The target was a DUF1579 domain-containing protein from Hyphomicrobiales.

Target sequence: MTPPDKVAPDPIQTPPGPAEQPANPAAMDAIGVPAKVWAVRIAGGWEADGKRGFSRVIGTFEGDAQRLTVQWLAEPDGRVVGSKVLEDEEAAKLTFGDMRAEPEDRGGVTVFLDTLPDADGIRDTWVLIIGGPGEARFGPAMN

Starting antibody Fv, with VH and VL each numbered sequentially: VH: EVQLQQSGAELVKAGASVKLSCPASGLDFTELFMHWVKQRPEQGLEWIGRIDPEFGFQKFDPKFQGKATITADTSSNTAYLQLSSLTSEDTAVYYCARPPHRGKSYWGQGTTLTVSS VL: DIQMTQSSSSFSVSLGDRVTITCKATEDISFNLAWYQQKPGSAPRLLISGASELATGVPSRFSGSGSGKDYTLSITSLQTEDVATYYCQQGYTYRYTFGGGTKLEIK

This is the structural model for those sequences.
């Protein structure tokens, strides 16, 4: 009787990561962030109609493309009072990485979004101008 | 065809104010910032400031705070630069410009301002 | 506040030369650097954006490079139409700053 052949095992396959597990029902402070979210950034403050709060920018993947969403949160409870998905056919072809925010006069904020280099090593910067709830505009930056 | 056709030369007395115009055509006026740049005779370029035409947010170089006001009229697709309390240091060419996009950038031809005593 | 310093206020050059103009920022501007050409009596013309991206219609003898605080405009095989003043400009902050300019003159 010939002993069975010993074959080296295939490369170790990693089981699904803990991020695929159901949320723990007992964790009252647990924060579930979907895997498709690549960025969350506080952008700036807003004040309108005797209310105030903060805006934030959320980056998500939609398939292989990035999508940017602006949300306006009201103080003190952090309730979302506005949400706007940013649409631009040219931006949909880009991969954004870094975000940096600068205050505007009278309560606005400008967010600079740097792209990763393309295949030719070319970089670009886009700008997102955010005002009060519902007020956002997205386009290429100067230089 | 994009054009930034700036207003004509101005001769203004010291102490007065002036409002320079930059009508734009052939582009989406509210899509990008409009910038203003100063160039004194035989001198370099100085950034004055810019406006977002859609929301009206302005930003200025600190040395032009209180000197310059930038406005935009979306009904006429025109940006304006107002300069107050004019002195001889304000004698210059003033350019309006759009930021570059996809390797394109647009500048007005410049407006010459002369401030007389 | 970011200041931009160009290497020289003027160069005397010969046709066909390679010319290199440098621009130094006081702070890291992360490729947010543009180069402009200006001829007498004309508005500035964009040559390079994003430190290295050639603008539409600009001849390939122009190139830009650099990172961090240090950036370079290069012109190979200088032509007569390249006689001009060249400016760098940072766009990293809300306060956009131009360099002092570098004038090219043909010997």
């Amino acid at each position: 009787m010939t002993p069975p052949d010993k074959v080296a095992p295939d490369p170790i396959q990693t089981p699904p990561g803990p991020a695929e597990q159901p949320a723990n029902p007992a964790a009252m402070d647990a924060i579930g962030v979907p895997a498709k979210v690549w960025a969350v950034r506080i952008a700036g403050g807003w004040e309108a109609d005797g209310k105030r709060g903060f805006s934030r920018v959320i980056g998500t993947f939609e398939g292989d493309a990035q999508r940017l969403t602006v949300q306006w949160l009201a103080e003190p409870d952090g309730r979302v009072v506005g949400s706007k998905v940013l649409e631009d056919e040219e931006a949909a072809k880009l991969t954004f990485g870094d975000m940096r925010a600068e205050p505007e006069d009278r309560g606005g904020v400008t967010v600079f979004l740097d792209t990763l280099p393309d295949a030719d090593g070319i970089r670009d910067t886009w700008v997102l101008i955010i005002g009060g709830p519902g007020e956002a505009r997205f386009g290429p930056a100067m230089n | 065809e994009v054009q930034l056709q700036q207003s004509g030369a101005e001769l203004v007395k010291a102490g007065a104010s002036v409002k320079l115009s930059c009508p734009a055509s052939g582009l989406d006026f509210t899509e990008l910032f409009m910038h203003w740049v100063k160039q004194r005779p035989e001198q370099g370029l100085e950034w004055i400031g810019r406006i977002d035409p859609e929301f009206g947010f302005q930003k200025f170089d600190p040395k032009f705070q209180g000197k310059a006001t930038i406005t935009a009229d979306t009904s006429s697709n025109t940006a304006y630069l107002q300069l107050s309390s004019l002195t001889s240091e304000d004698t210059a060419v003033y350019y309006c410009a759009r930021p570059p996009h996809r390797g394109k950038s647009y500048w007005g031809q410049g407006t010459t301002l002369t401030v007389s005593s | 506040d970011i200041q931009m310093t160009q290497s020289s206020s003027s160069f005397s050059v010969s046709l066909g030369d390679r010319v290199t103009i440098t621009c130094k920022a006081t702070e890291d501007i992360s490729f947010n650097l543009a180069w402009y050409q200006q001829k007498p009596g004309s508005a500035p013309r964009l040559l390079i954006s994003g430190a290295s991206e050639l603008a539409t219609g600009v001849p390939s003898r122009f190139s830009g490079s650099g990172s961090g605080k240090d950036y370079t405009l290069s012109i190979t095989s200088l032509q007569t139409e390249d006689v001009a003043t060249y400016y760098c400009q940072q766009g990293y902050t809300y306060r956009y700053t131009f360099g002092g300019g570098t004038k090219l003159e043909i010997k």

All structures and effects on binding described here came from a model's predictions, not from laboratory measurements.

## Variant 1: CDR-H2 and CDR-L3

The changes VH F55→E/G56→S/F57→S and VL Y92→L were predicted to diminish binding greatly. In the starting design, VH F55 lay against target E135 and A136, VH G56 grazed R106, and VH F57 covered E104, G108, I129 and G131. VL Y92 rested on target R100 and hydrogen-bonded to it through its backbone. The variant could not be placed reliably, perhaps because it removed three aromatic rings and put an acid near target E135.

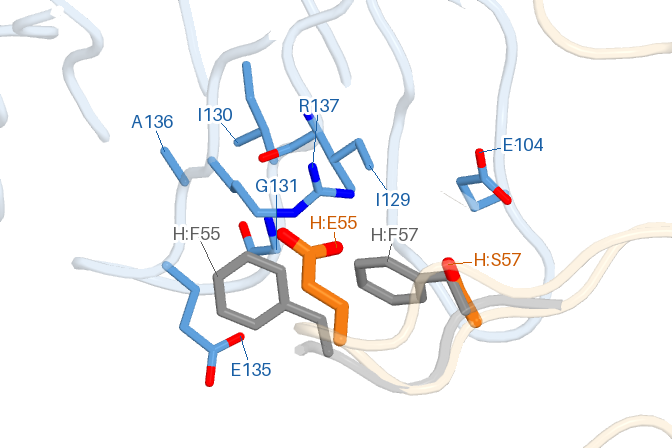
VH F57→S/F55→E laid onto the earlier pose near target E104, I129 and E135, with old side chains gray, new ones orange and target residues blue. Only one of the repeated predictions is pictured each time, with dashes for its possible hydrogen bonds; the text goes by what most predictions agree on, which may be fewer bonds.

## Variant 2: CDR-H1 and CDR-H2

With VH L32→A/R50→G/F57→W/K59→H, the antibody was less likely to bind than the starting design, by the model. The tryptophan covered the same target residues as the phenylalanine, and VH H59 hydrogen-bonded to target E104 in place of the P103 backbone. However, VH A32 no longer reached target P140, and VH G50 could not form the salt bridge to E104. No single change could be blamed.

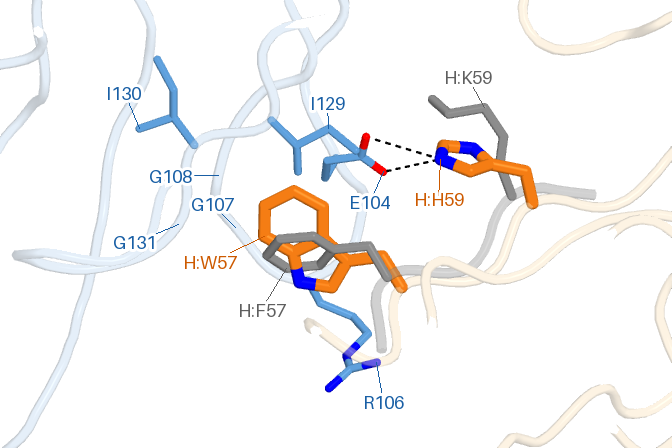
VH F57→W/K59→H beside target E104, G108, I129 and G131.

## Variant 3: CDR-H1, CDR-H2 and CDR-L3

Combining VH F33→M/D52→L/F55→Y with VL Y92→M made binding far less likely, by the model. VH F33 had sat on the hydrophobic target residues V127 and I129, while VH D52 had touched I129 and paired with R137. The rings facing target E135 and R100 were altered too. No dependable pose emerged to show which change mattered.

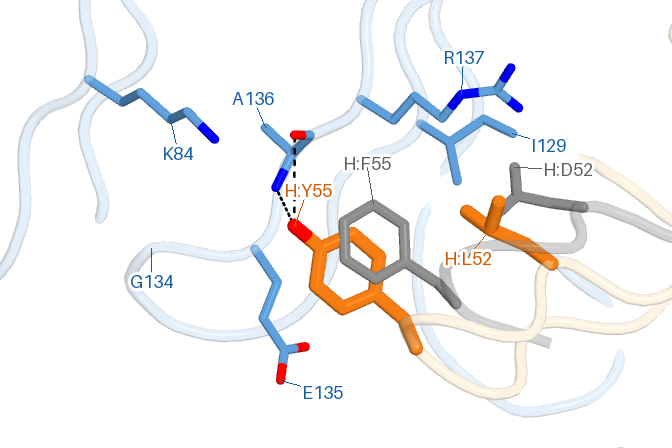
VH F55→Y/D52→L near target I129, E135, A136 and R137.

## Variant 4: CDR-H2, CDR-H3 and CDR-L3

VH D52→W/F57→I/P100→D with VL Y92→W was predicted to diminish binding sharply. VH D52 and F57 had both touched target I129, and VH P100 had lain against M142 and N143. Reshaping the surface over target I129 or placing a charge near the nonpolar M142 may have been costly, but the pose was too uncertain to tell.

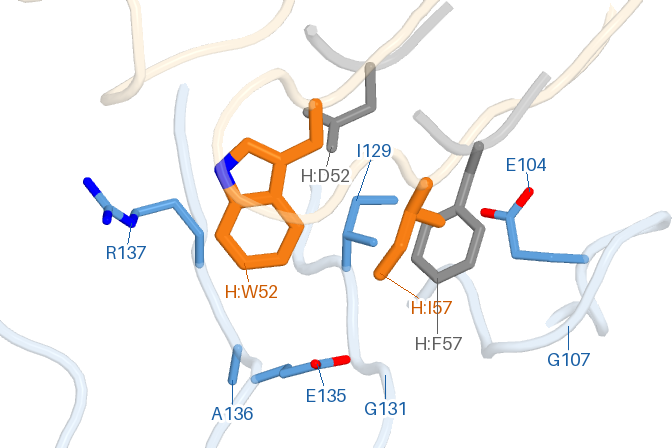
VH F57→I/D52→W near target E104, I129 and R137.

## Variant 5: CDR-H2, CDR-L1 and CDR-L2

The variant carrying VH F55→Y/F57→D and VL N32→Q/E53→P was much less likely to bind, by the model. Originally, VL N32 hydrogen-bonded to target T125 and VL E53 leaned on I122. An aspartate at VH 57 seemed ill suited to the target's nonpolar I129 and acidic E104, although the model found no convincing arrangement in which to check this.

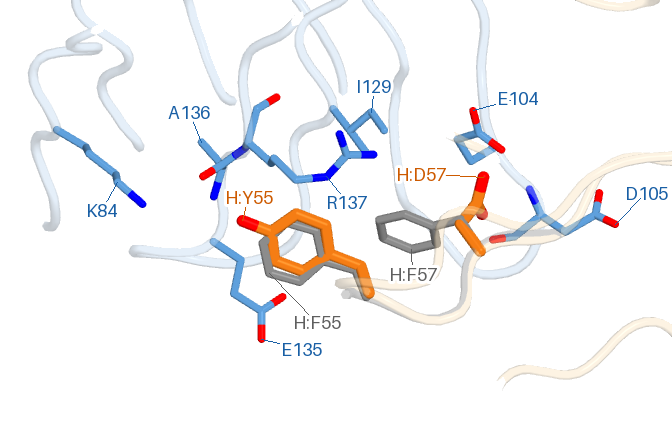
VH F57→D/F55→Y laid onto the earlier pose, with target E104, I129 and E135.

## Variant 6: VL position 31

VL F31→W left predicted binding essentially unchanged. Either ring at this CDR-L1 position lay against target R123, a common pairing between an aromatic face and arginine. The larger ring found no additional partner, and the starting design remained the best design so far.

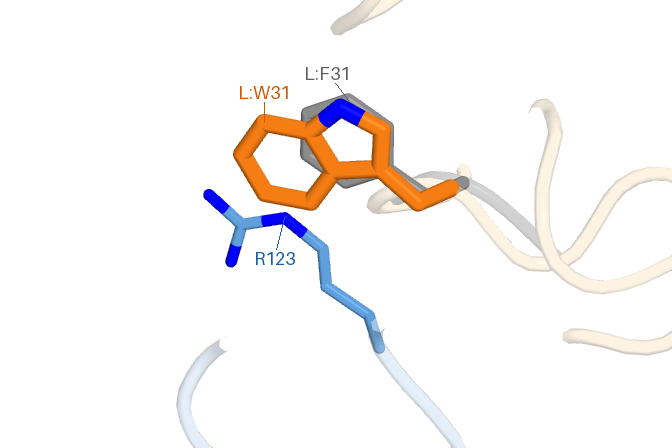
VL F31→W beside target R123.

## Variant 7: CDR-H2, CDR-H3 and CDR-L3

Together, VH F57→Y/P99→V/H101→S and VL Y94→F were predicted to boost binding. The pose shifted, with VH Y57 keeping a ring on target I129 and G131 while adding a hydrogen bond to E135. VL F94 settled against the hydrophobic target F112, whereas the tyrosine had engaged E102. VH V99 and S101 only brushed the target where their predecessors had pressed on M142 and P140.

The new hydrogen bond and aromatic pairing were plausible contributors, but this variant could not separate them. All four changes were carried forward.

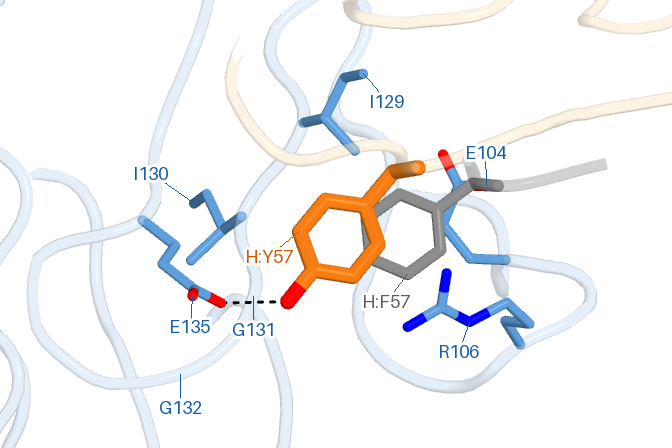
VH F57→Y among target E104, I129, G131 and E135.

## Variant 8: VL position 93

VL T93→S made the antibody less likely to bind than the best design so far, by the model. Both residues at this CDR-L3 position only grazed target F112, and VH K59 even gained a salt bridge to target E102. The contacts did not explain the decline.

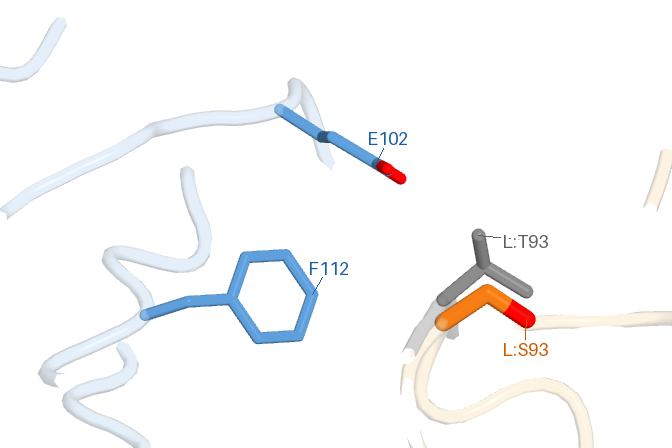
VL T93→S near target E102 and F112.

## Variant 9: VL position 96

In CDR-L3, VL Y96→L was predicted to diminish binding. The tyrosine had rested on target M142, whereas leucine made no consistent contact. The pose shifted and CDR-H2 picked up contacts with target E104, I129 and R137, which apparently did not make up for the shorter side chain's lost reach.

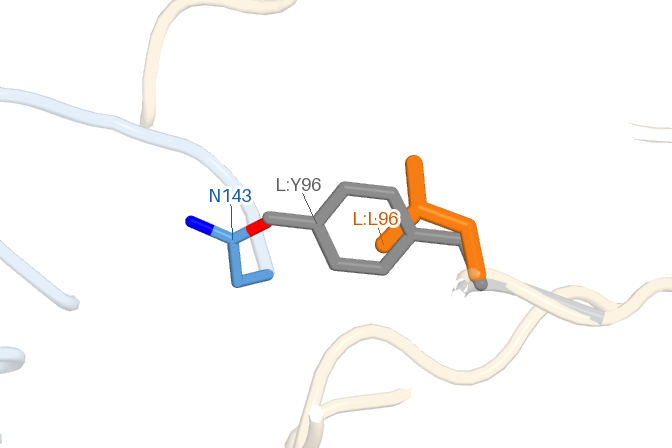
VL Y96→L near target N143, with the earlier binder laid onto the new pose.

## Variant 10: CDR-H2, CDR-H3, CDR-L1 and CDR-L3

After VH Y57→Q/R102→E and VL L33→H/Y92→Q, binding was far less likely, by the model. VH R102 had formed a salt bridge with target D118 and touched I122 and D124, so reversing its charge may have caused repulsion. The glutamines removed rings from target I129 and R100, while VL L33 had made no regular contact. Without a trustworthy pose, the cause remained uncertain.

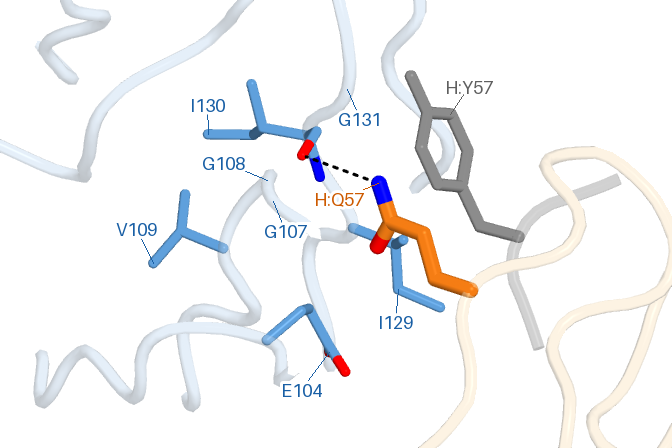
VH Y57→Q near target E104, G108, I129 and G131.

## Variant 11: CDR-H2, CDR-L1 and CDR-L3

VH K59→E with VL F31→M/G91→S/Y96→E was predicted to diminish binding. VH 59 gave up a salt bridge to target D105 and a hydrogen bond to the P103 backbone, turning to T110 and I129. Other VH links to target E104 and D105 also disappeared, and VL 31 moved from R123 to I122. VL S91 and E96 gained hydrogen bonds to target N143 and the M142 backbone, respectively. Withdrawal from the target's acidic stretch may have outweighed these gains.

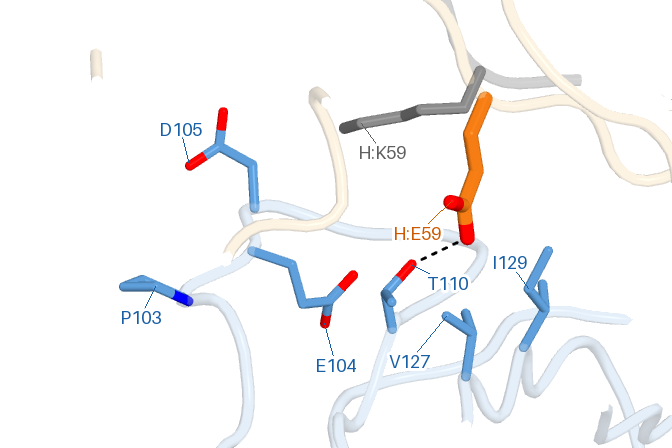
VH K59→E among target P103, D105, T110 and I129.

## Variant 12: VH position 100

With VH P100→A in CDR-H3, the antibody was more likely to bind, by the model. Proline had only skimmed target E90 and P140, and alanine just skimmed P140. Elsewhere, VH R50 lost its salt bridge to target E104 and VH F60 its backbone hydrogen bond to D105. The contacts did not account for the gain, though removing proline may have let the loop relax. The change was kept.

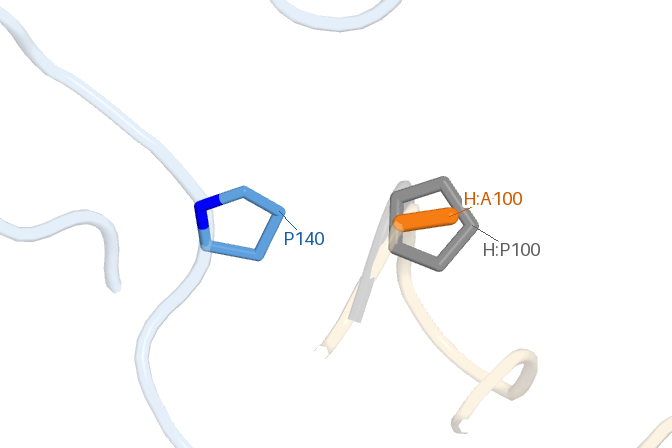
VH P100→A beside target P140.

## Variant 13: VH position 99

The neighboring change VH V99→G was predicted to diminish binding greatly relative to the best design so far. Valine had fitted against target P140 and M142, while glycine scarcely reached A141 and M142. VH F33 also lost target F138 and G139. Removing the side chain probably left a hydrophobic gap and may have loosened CDR-H3.

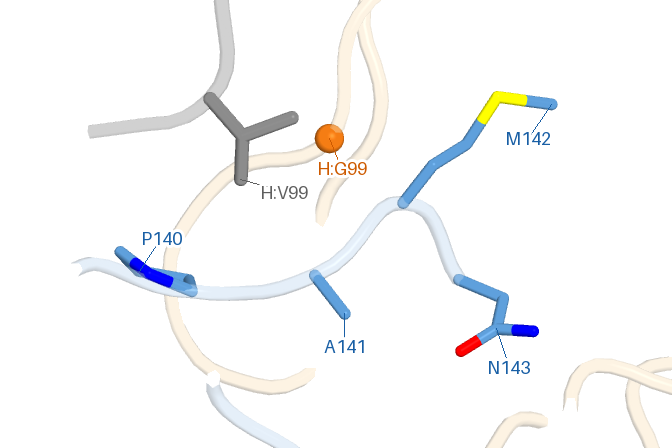
VH V99→G beside target P140, A141, M142 and N143.

## Variant 14: VH position 35

VH H35→M, in CDR-H1, left the antibody far less likely to bind, by the model. Both side chains lay against target M142, so the direct contact did not explain so large an effect. VH F33, R50 and Y57 lost their packing against target F138, I129 and E135, respectively, suggesting that histidine helped position the surrounding residues.

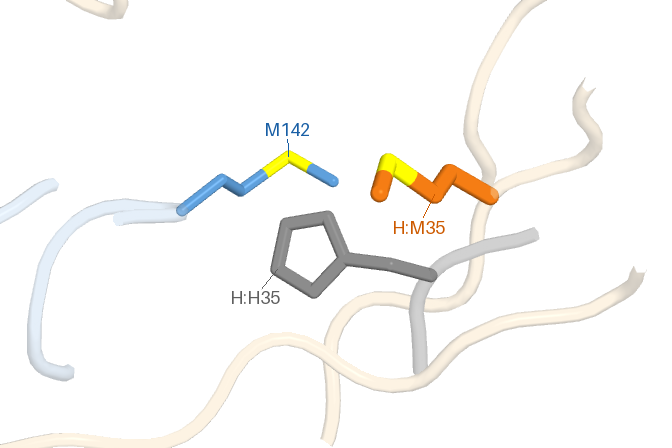
VH H35→M beside target M142.

## Variant 15: VH position 57

The reversion VH Y57→F was predicted to diminish binding. Phenylalanine still covered target I129 and G131 but lacked the tyrosine's hydrogen bonds to E135 and the G132 backbone. Because only a hydroxyl distinguished the two residues, the comparison suggested that a polar tip was useful at the edge of this hydrophobic patch.

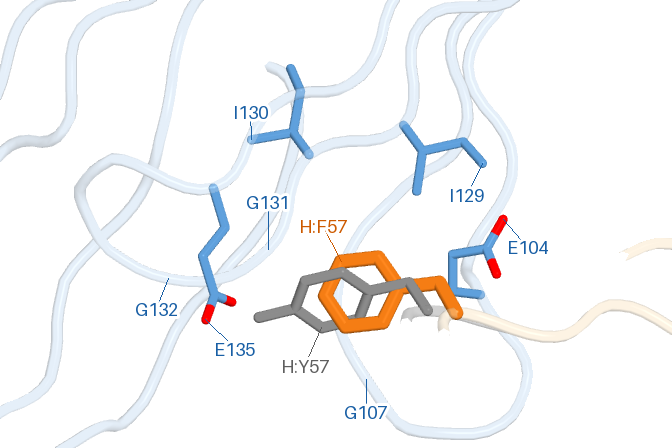
VH Y57→F among target I129, G131, G132 and E135.

## Variant 16: VL position 32

Introducing VL N32→H in CDR-L1 made binding less likely, by the model. Asparagine had hydrogen-bonded to target T125 and N143, whereas histidine kept T125 and exchanged N143 for D114. CDR-L3 gained contacts, but VH F33 and Y57 lost packing against target F138 and E135. The compact amide's link to target N143 may have been worth more than its replacement.

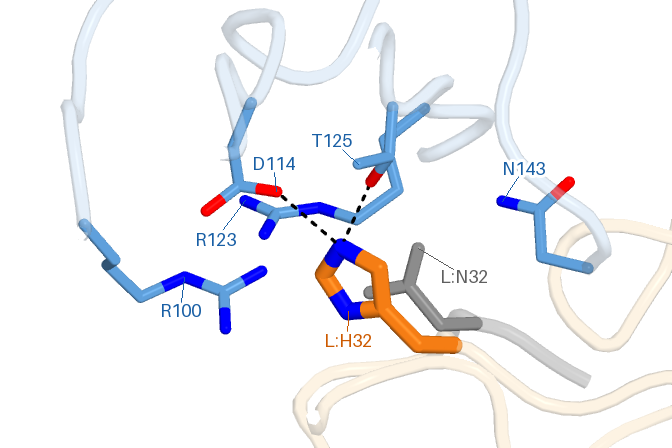
VL N32→H among target D114, T125 and N143.

## Variant 17: VH position 52

In CDR-H2, VH D52→H was predicted to boost binding. Aspartate had lain against target R137, by now without its original salt bridge, whereas histidine rested on I129, a nonpolar surface that may have suited a largely neutral ring. The pose also shifted: VH F33 left target V127 and F138 for T110, VH L32 reached G139, and VH R50 regained its salt bridge to E104. Part of the benefit could therefore have been indirect. The change was kept.

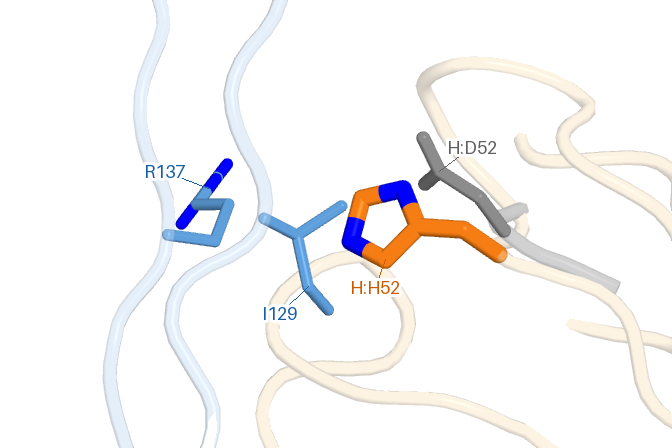
VH D52→H near target I129 and R137, with the earlier binder laid onto the new pose.

## What the predictions favored

The best design overall was variant 17, which carried VH D52→H/F57→Y/P99→V/P100→A/H101→S and VL Y94→F. By the model, it was far more likely to bind than the starting design, and its interface was predicted with confidence.

Final sequence: VH: EVQLQQSGAELVKAGASVKLSCPASGLDFTELFMHWVKQRPEQGLEWIGRIHPEFGYQKFDPKFQGKATITADTSSNTAYLQLSSLTSEDTAVYYCARVASRGKSYWGQGTTLTVSS VL: DIQMTQSSSSFSVSLGDRVTITCKATEDISFNLAWYQQKPGSAPRLLISGASELATGVPSRFSGSGSGKDYTLSITSLQTEDVATYYCQQGYTFRYTFGGGTKLEIK

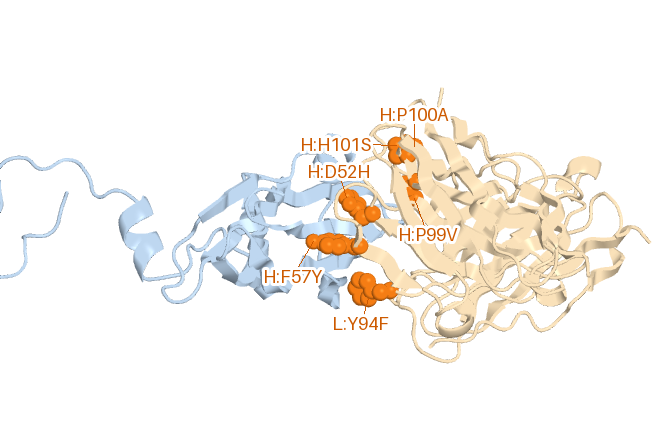
The whole final complex, with the target pale blue, the binder pale orange and side chains that differ from the start as orange spheres.

The predictions favored rings over the target strand around I129, supplied by VH F33, H52, F55 and Y57. Single changes supported histidine over aspartate at VH 52 and hydrogen-bonding tyrosine over phenylalanine at VH 57.

A second anchor was the target segment from P140 to N143. Here the model preferred a compact hydrophobic valine at VH 99, histidine at VH 35 and tyrosine at VL 96, all around target M142, with the amide of VL N32 linking target T125 and N143. Alanine at VH 100 and threonine at VL 93 were also preferred, despite little direct contact.

Elsewhere, the rings of VL F31, Y92 and F94 met target R123, R100 and F112, respectively, and tryptophan served about as well at VL 31. Basic VH R50, K59 and R102 and VL R95 faced the target acids E102, E104 and D124, while VH E54 paired with target R137. Individual salt bridges were a poor guide, however, since the one from VH R50 appeared in both better and worse variants.

The predictions argued against shrinking or reshaping the side chains around target M142. Less directly, because these changes came in groups, they also argued against removing the ring at VH 57 and against placing acids opposite the target's acidic residues.